The target is a heavy-metal-associated domain-containing protein from Gammaproteobacteria.

Target (residues unprefixed): MELGTIKIADMQGDICVAKVNSALSELDGVVSAKASLANKNVAVSFDETVTSLAKLKEAVVASGFKLAVHGEDGNCCGGCGS

Starting antibody Fv (H: heavy, L: light, each numbered sequentially): VH: EVQLVESGGGLVQPGGSLRLSCAASGFTISDNHMTWVRQAPGKGLEWVSYIRATSGRSYYADSVKGRFTISRDNSKNTLYLQMNSLRAEDTAVYYCARPSALLSPDGWDVWGQGTLVTVSS VL: DIQMTQSPSSLSASVGDRVTITCQASQDINTFLNWYQQKPGKAPKLLIYDVTRLHTGVPSRFSGSGSGTDFTFTISSLQPEDIATYYCQQVVTTPRTFGQGTKVEIK

Co-folded model of the target and the binder:
Amino acid sequence: MELGTIKIADMQGDICVAKVNSALSELDGVVSAKASLANKNVAVSFDETVTSLAKLKEAVVASGFKLAVHGEDGNCCGGCGS
Amino acid sequence: EVQLVESGGGLVQPGGSLRLSCAASGFTISDNHMTWVRQAPGKGLEWVSYIRATSGRSYYADSVKGRFTISRDNSKNTLYLQMNSLRAEDTAVYYCARPSALLSPDGWDVWGQGTLVTVSS
Amino acid sequence: DIQMTQSPSSLSASVGDRVTITCQASQDINTFLNWYQQKPGKAPKLLIYDVTRLHTGVPSRFSGSGSGTDFTFTISSLQPEDIATYYCQQVVTTPRTFGQGTKVEIK
């Protein structure tokens, strides 16, 4: 069992919290999921022999949310949009 | 008004069976992860069973696994706990509870009043 | 299974006293911890979720802190209506285990 955190760029309001919680808590390998509007993230506990944090990030995106990844990877955002 | 009301408790002999009911009002039971918790007289709280909202997948404490079955009837908005092969150590007040989807999916903010099950010769 | 150990098992204090209850998890539970109050003959009541967040309608004299394995629940000024047994609960994994409870009484 592993603990992970997924940062979410566009979580707004309590309906988004409930949607993220529901989407993750029903997935294979997820033991518990706790979305936080204040922190704009979801803390997850999961069975790493069944799933992975990468798969859980895909599920968050599939639920219609964007991940908060730009501050981590670098500098090409201006070049990507032009 | 959100409410849970348990029923079906009573006196039963060892090896017997009992079905507990938990009637929900003010919310839809199938939209919520639902749980059973028990408390032996004078003792602490013990988690018994859990059913996931959408998948309906069920989980059990080791002490009841293979003997108890959690289920629901969405047409009656009711949660059940089927208890078979009852033992003296199953004597307890049984509560059903619901987590809040808005706060934390595992913060159980709605509880029933409990129903007493006594397993005795 | 994750065991939750509360200290003390019981305590007696005067109205207005600061009361502190600790809860220790047998392994890292991050912040997946709740606190419940149970008055005699009644169902448990959620007081605090996610370690520090007060549930709706819970008086501000109740508070919680901690992370990882060590958690603290505090009543800043004990009131007569706070006579109850208090339970911590981890919700990081199944089974969702409770502490053994702490009985709080008024002297």
């Amino acid at each position: 069992m592993e603990l992970g955190t997924i940062k979410i760029a566009d979580m707004q309001g309590d309906i988004c919290v409930a949607k993220v919680n529901s989407a993750l808590s029903e997935l294979d390998g997820v033991v518990s999921a706790k979305a936080s509007l204040a922190n704009k993230n979801v803390a997850v506990s999961f069975d790493e022999t069944v799933t992975s944090l990468a798969k859980l990030k895909e599920a968050v995106v599939a639920s219609g949310f964007k991940l908060a990844v730009h501050g981590e990877d670098g500098n090409c955002c201006g070049g990507c949009g032009s | 008004e959100v409410q849970l009301v348990e029923s079906g408790g009573g006196l039963v002999q060892p090896g017997g069976s009992l079905r507990l009911s938990c009637a929900a009002s003010g919310f839809t039971i199938s939209d919520n992860h639902m749980t059973w918790v028990r408390q032996a007289p004078g003792k602490g709280l013990e988690w018994v069973s859990y059913i996931r909202a959408t998948s309906g997948r069920s989980y059990y404490a080791d002490s009841v696994k293979g003997r108890f079955t959690i289920s629901r009837d969405n047409s009656k908005n009711t949660l059940y706990l089927q208890m078979n092969s009852l033992r003296a150590e199953d004597t307890a007040v049984y509560y059903c509870a619901r987590p809040s989807a808005l706060l934390s999916p595992d913060g159980w903010d709605v509880w029933g009043q409990g129903t007493l099950v006594t397993v005795s010769s | 299974d994750i065991q939750m150990t509360q200290s003390p098992s019981s305590l007696s204090a005067s109205v207005g006293d600061r009361v502190t209850i600790t809860c220790q998890a047998s392994q890292d539970i991050n912040t997946f911890l709740n606190w419940y109050q149970q008055k005699p003959g009644k169902a448990p009541k959620l007081l605090i979720y996610d370690v520090t967040r007060l549930h709706t309608g819970v008086p501000s004299r109740f508070s919680g802190s901690g992370s990882g394995t060590d958690f603290t629940f505090t009543i800043s000024s004990l009131q007569p209506e706070d006579i109850a047994t208090y339970y911590c609960q981890q919700v990081v994994t199944t089974p969702r285990t409770f502490g053994q409870g702490t009985k709080v009484e008024i002297k």

All structures here are predicted, and each binding outcome is computed from their interfaces rather than measured.

## Design 1: H:A53Y and L:F32Y

With H:A53Y and L:F32Y, the design ranks far lower than the start. Originally, H:A53 grazes E26 from CDR-H2, while L:F32 in CDR-L1 rests against the target's strand residues S32, K34 and A43. The variant has no reliable pose. Either the added bulk or the new hydroxyl at L:32 could be responsible.

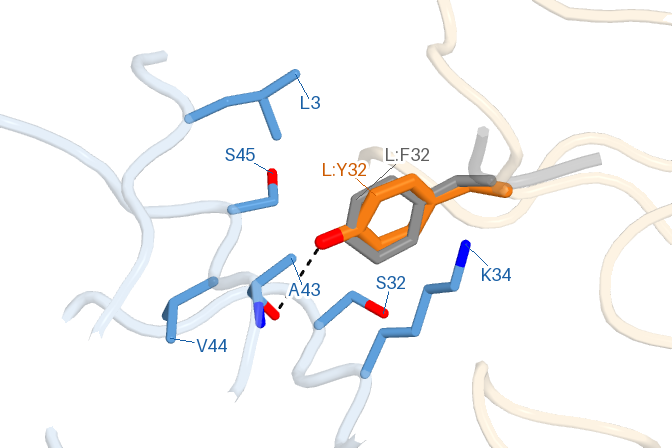
L:F32Y near S32, K34 and A43, with the old side chain gray, the new one orange and target residues blue. Only one of the repeated predictions is pictured each time, with dashes for its possible hydrogen bonds; the text goes by what most predictions agree on, which may be fewer bonds.

## Design 2: H:L102Y

H:L102Y leaves predicted affinity about the same. This CDR-H3 leucine lies against D14 and A18 on a target helix; tyrosine keeps only A18. Elsewhere, L:V92 reaches L3 and L:T93 reaches M1, perhaps offsetting the loss.

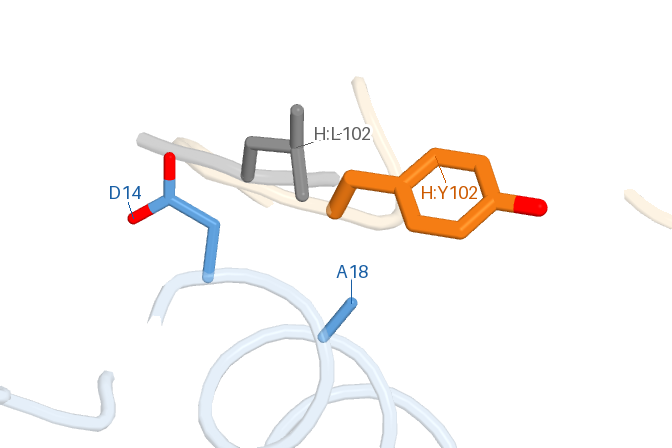
H:L102Y beside D14 and A18.

## Design 3: H:R52M and L:F32Y

Combining H:R52M with L:F32Y makes the design far less likely to bind, by the model. H:R52 hydrogen-bonds to the backbone of S25 and V30, which methionine's side chain cannot do. Again no dependable pose emerges. Suspicion falls on L:F32Y, shared with Design 1, although it is not isolated.

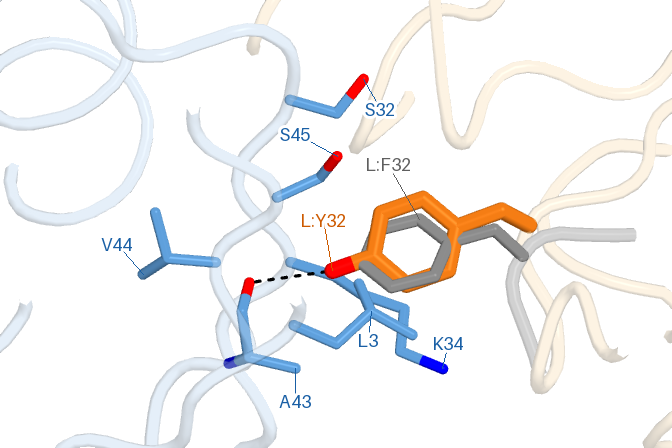
L:F32Y among S32, K34, A43 and S45.

## Design 4: L:V91T

The ranking hardly moves with L:V91T. This CDR-L3 position hydrogen-bonds to S32 through its own backbone, and threonine, shaped much like valine, preserves that bond.

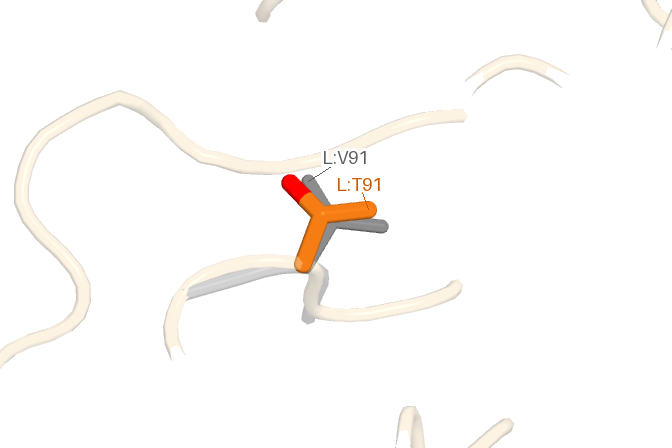
L:V91T, with no target residue close enough to draw.

## Design 5: H:S55V

After H:S55V, predicted affinity is essentially unchanged. Serine and valine both just brush E26 from CDR-H2. The hydrogen bond between H:D106 and S32 disappears, apparently at little cost.

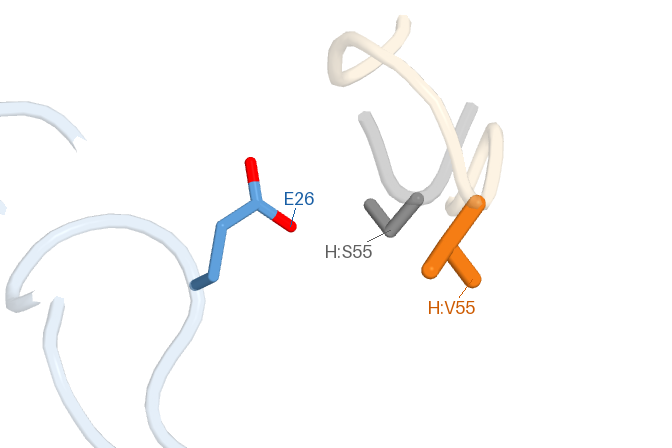
H:S55V next to E26.

## Design 6: H:D106A and L:N30G

H:D106A plus L:N30G ranks lower than the best design so far, still the start. Alanine gives up the CDR-H3 hydrogen bond to S32, L:30 stays at the fringe of L3, and L:V92 gains contact with L3. Design 5 loses the same bond harmlessly, so the contacts do not fully explain the drop.

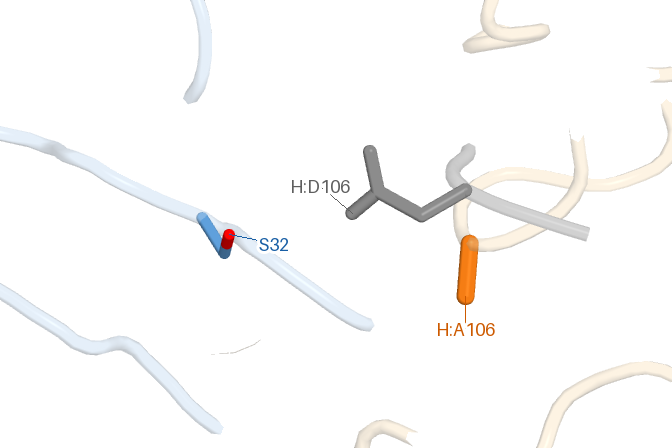
H:D106A near S32.

## Design 7: L:Q27Y and L:T93M

Predicted affinity is lower with L:Q27Y and L:T93M. Tyrosine, like glutamine, only skims M1. L:93 trades a faint contact with V31 for packing against M1, and L:V92 meets L3. These gains do not account for the decline.

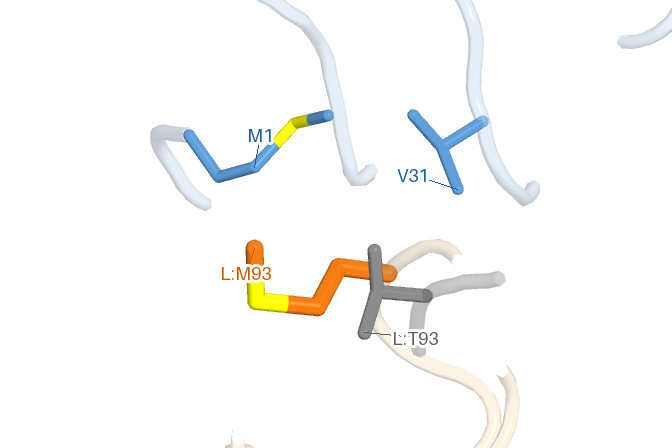
L:T93M with M1 and V31.

## Design 8: H:S104Q and L:F32M

The pair H:S104Q and L:F32M is less likely to bind, by the model. H:S104 has no consistent contact, whereas glutamine reaches N21 and K34 and hydrogen-bonds to the A35 backbone. Methionine at L:32 keeps K34 but loses S32 and A43, and L:V92 replaces H:D106 in bonding to S32. A flat ring may cover these strands better, though the glutamine could also be unfavorable.

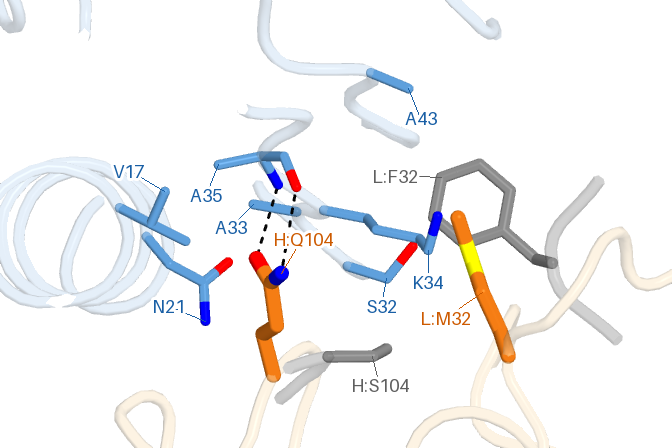
L:F32M and H:S104Q around N21, S32, K34, A35 and A43.

## Design 9: H:A101M and L:D50Y

H:A101M together with L:D50Y ranks far lower. In the start, H:A101 in CDR-H3 sits just within reach of A18, and L:D50 in CDR-L2 lies against K34. The variant's placement is uncertain. Replacing an acid beside a lysine with a bulky neutral ring is a plausible cause.

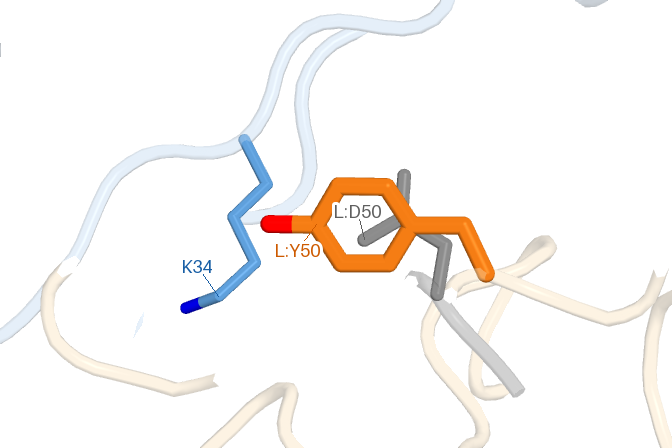
L:D50Y beside K34.

## Design 10: H:H33D and L:D50G

With H:H33D and L:D50G, predicted affinity is much lower. H:H33 in CDR-H1 lightly touches S25 and E26, so an aspartate there might repel E26, while glycine removes the charge facing K34. Without a trustworthy pose, the effects cannot be separated.

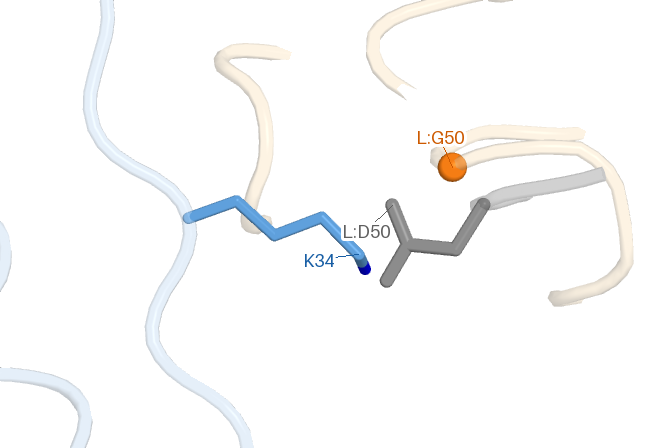
L:D50G beside K34.

## Design 11: H:R57Q and L:D50E

By the model, H:R57Q with L:D50E is much less likely to bind. Glutamine cannot form the salt bridge that H:R57 makes from CDR-H2 to the target's loop residue D28. Glutamate keeps the charge at L:50 but may be too long. No convincing pose results, and either substitution could be to blame.

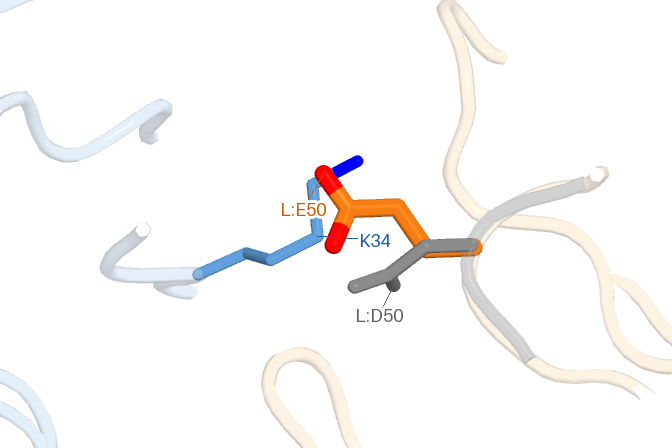
L:D50E near K34, with the variant laid onto the earlier design's pose.

## Design 12: H:R52M and L:D28Y

H:R52M and L:D28Y together rank about level with the start. Methionine loses the arginine's backbone bonds and only grazes S25 and E26. In CDR-L1, tyrosine settles against L3, where L:D28 had no lasting contact. H:S104 now bonds to N21, H:P105 and L:N30 engage K34, and H:D106 releases S32. The gains may balance the losses, which further implicates L:F32Y in Design 3.

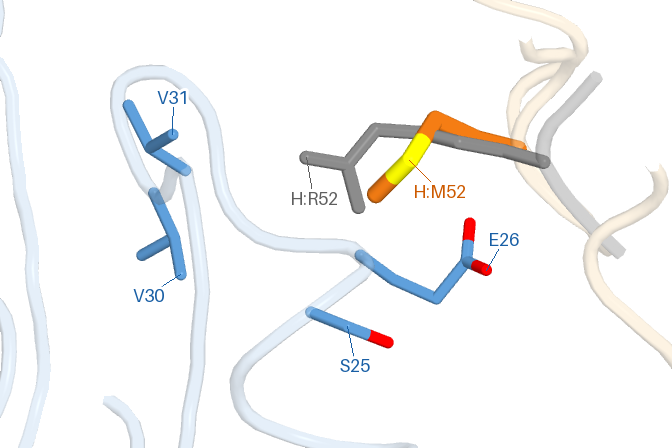
H:R52M near S25, E26 and V30.

## Design 13: H:A101M and L:D28W

Predicted affinity is higher with H:A101M and L:D28W, making this the best design so far. Methionine extends along the helix to S22, S25 and E26, which alanine did not reach. Tryptophan covers L3, a natural partner for a hydrophobic ring. H:S104 also engages N21, K34 and the A35 backbone. Neither substitution earns sole credit, but tolerance of H:A101M here points toward L:D50Y as the problem in Design 9.

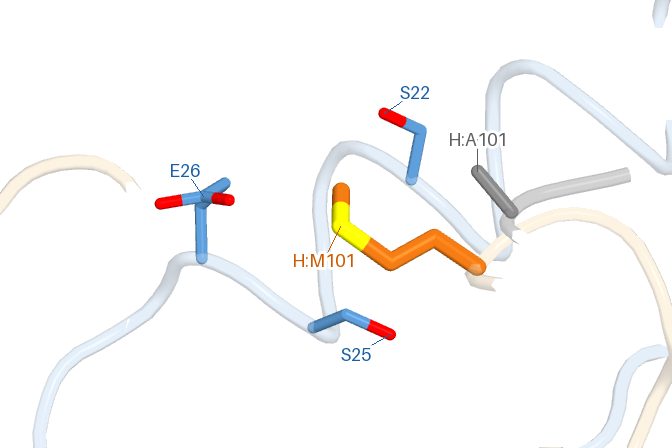
H:A101M along S22, S25 and E26, with the old binder laid onto the new pose.

## Design 14: H:S104G

Adding H:S104G to Design 13 ranks higher and is carried forward. Glycine surrenders serine's hydrogen bonds to N21 and the backbone of A33 and A35, and H:T54 loses its bonds to E26. In exchange, the H:M101 backbone bonds to the S22 backbone, the H:L102 backbone bonds to N21, and H:R52 forms a salt bridge with D28. Glycine probably lets CDR-H3 fit the helix better.

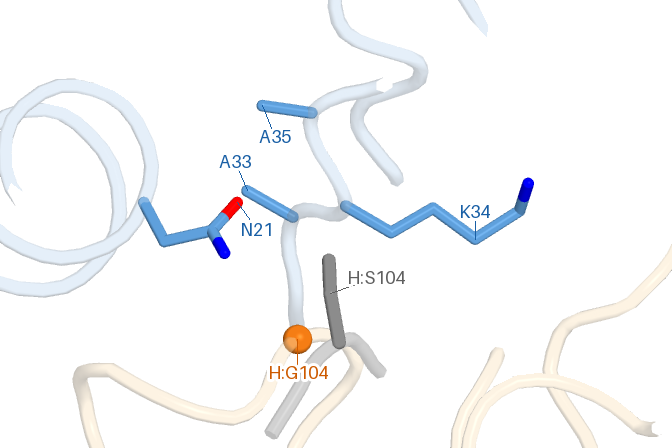
H:S104G near N21, A33, K34 and A35.

## Design 15: H:L102Y and H:P105G

H:L102Y with H:P105G is about as likely to bind as Design 14, by the model. Tyrosine retains the contacts with A18 and N21 and adds S22. Glycine exchanges proline's packing against K34 for a backbone-to-backbone bond with A33. H:H33 gains a bond to S25, while L:R96 loses packing against V31. The trades appear to cancel, and neither substitution is kept.

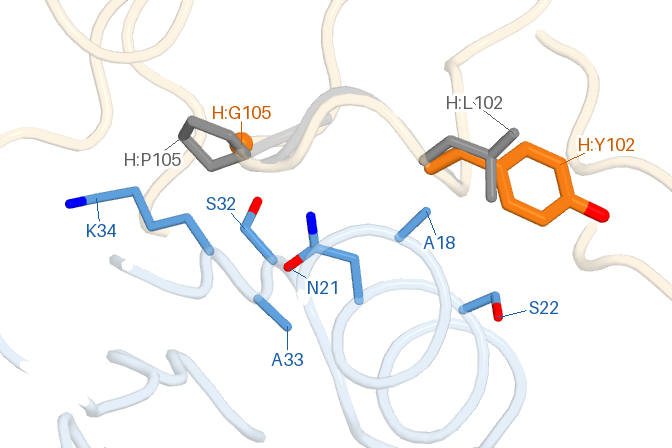
H:L102Y and H:P105G around A18, N21, S22, A33 and K34.

## Design 16: H:M101N and L:V92F

H:M101N and L:V92F raise predicted affinity above Design 14, and both are kept. The shorter asparagine lies against A18 and S22 and bonds to N21 through its backbone, taking over from H:L102. H:H33 moves in on S25 and E26, which methionine had covered, and H:R52 loses its salt bridge. Phenylalanine keeps the backbone bond to S45 and adds packing against L3 and S45. Better coverage of both helix and strands may contribute.

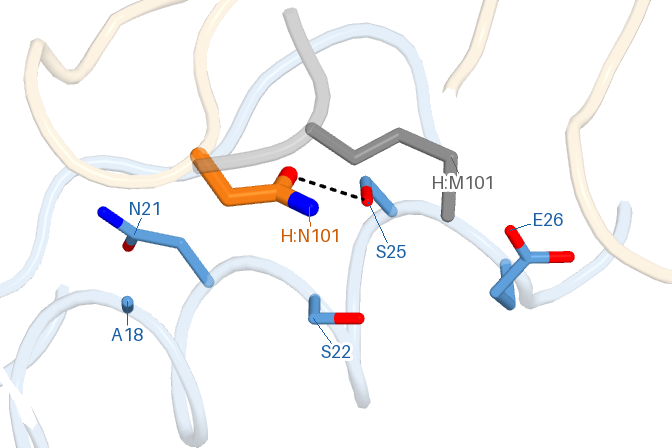
H:M101N along A18, N21, S22, S25 and E26.

## What the predictions favor

Design 16 is the best overall and ranks far higher than the start, with a confidently predicted interface. It carries H:A101N, H:S104G, L:D28W and L:V92F.

Final sequence: VH: EVQLVESGGGLVQPGGSLRLSCAASGFTISDNHMTWVRQAPGKGLEWVSYIRATSGRSYYADSVKGRFTISRDNSKNTLYLQMNSLRAEDTAVYYCARPSNLLGPDGWDVWGQGTLVTVSS VL: DIQMTQSPSSLSASVGDRVTITCQASQWINTFLNWYQQKPGKAPKLLIYDVTRLHTGVPSRFSGSGSGTDFTFTISSLQPEDIATYYCQQVFTTPRTFGQGTKVEIK

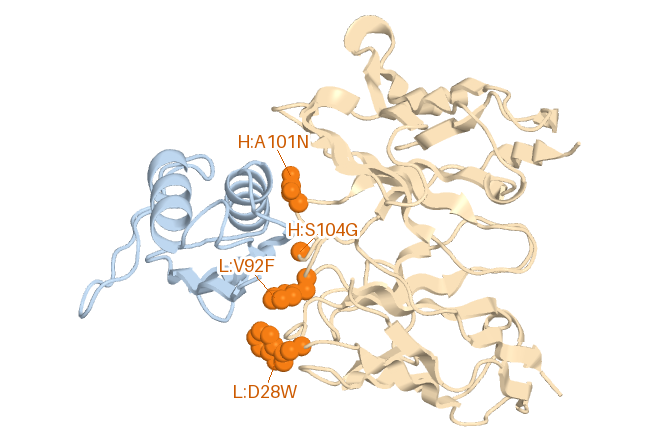
The final complex, with the target pale blue, the binder pale orange and side chains that differ from the start as orange spheres.

On the target's strands, the predictions favor aromatic side chains: L:W28 and L:F92 against L3, and L:F32 spanning L3, S32, K34 and A43 through S45. K34 suits a short acid at L:50, supported by a hydrogen bond from L:T31. The backbones of L:91 and L:92 bond to S32 and S45, and L:R96 bonds to the V31 backbone.

Along the helix and following loop, the model favors polar partners: H:H33 for S25, H:T54 for E26, H:R57 for D28, and H:R52 for the backbone of S25, L27 and V30. In CDR-H3, it favors glycine at H:104, with asparagine at H:101 in the best combination, while H:102 accepts leucine or tyrosine.

The predictions argue against replacing L:F32 or L:D50, since every design that does so ranks lower, although each includes a second substitution. Extra contacts alone are also a poor guide: reaching for M1 brings no predicted gain, whereas removing the hydrogen-bonding side chain at H:104 does.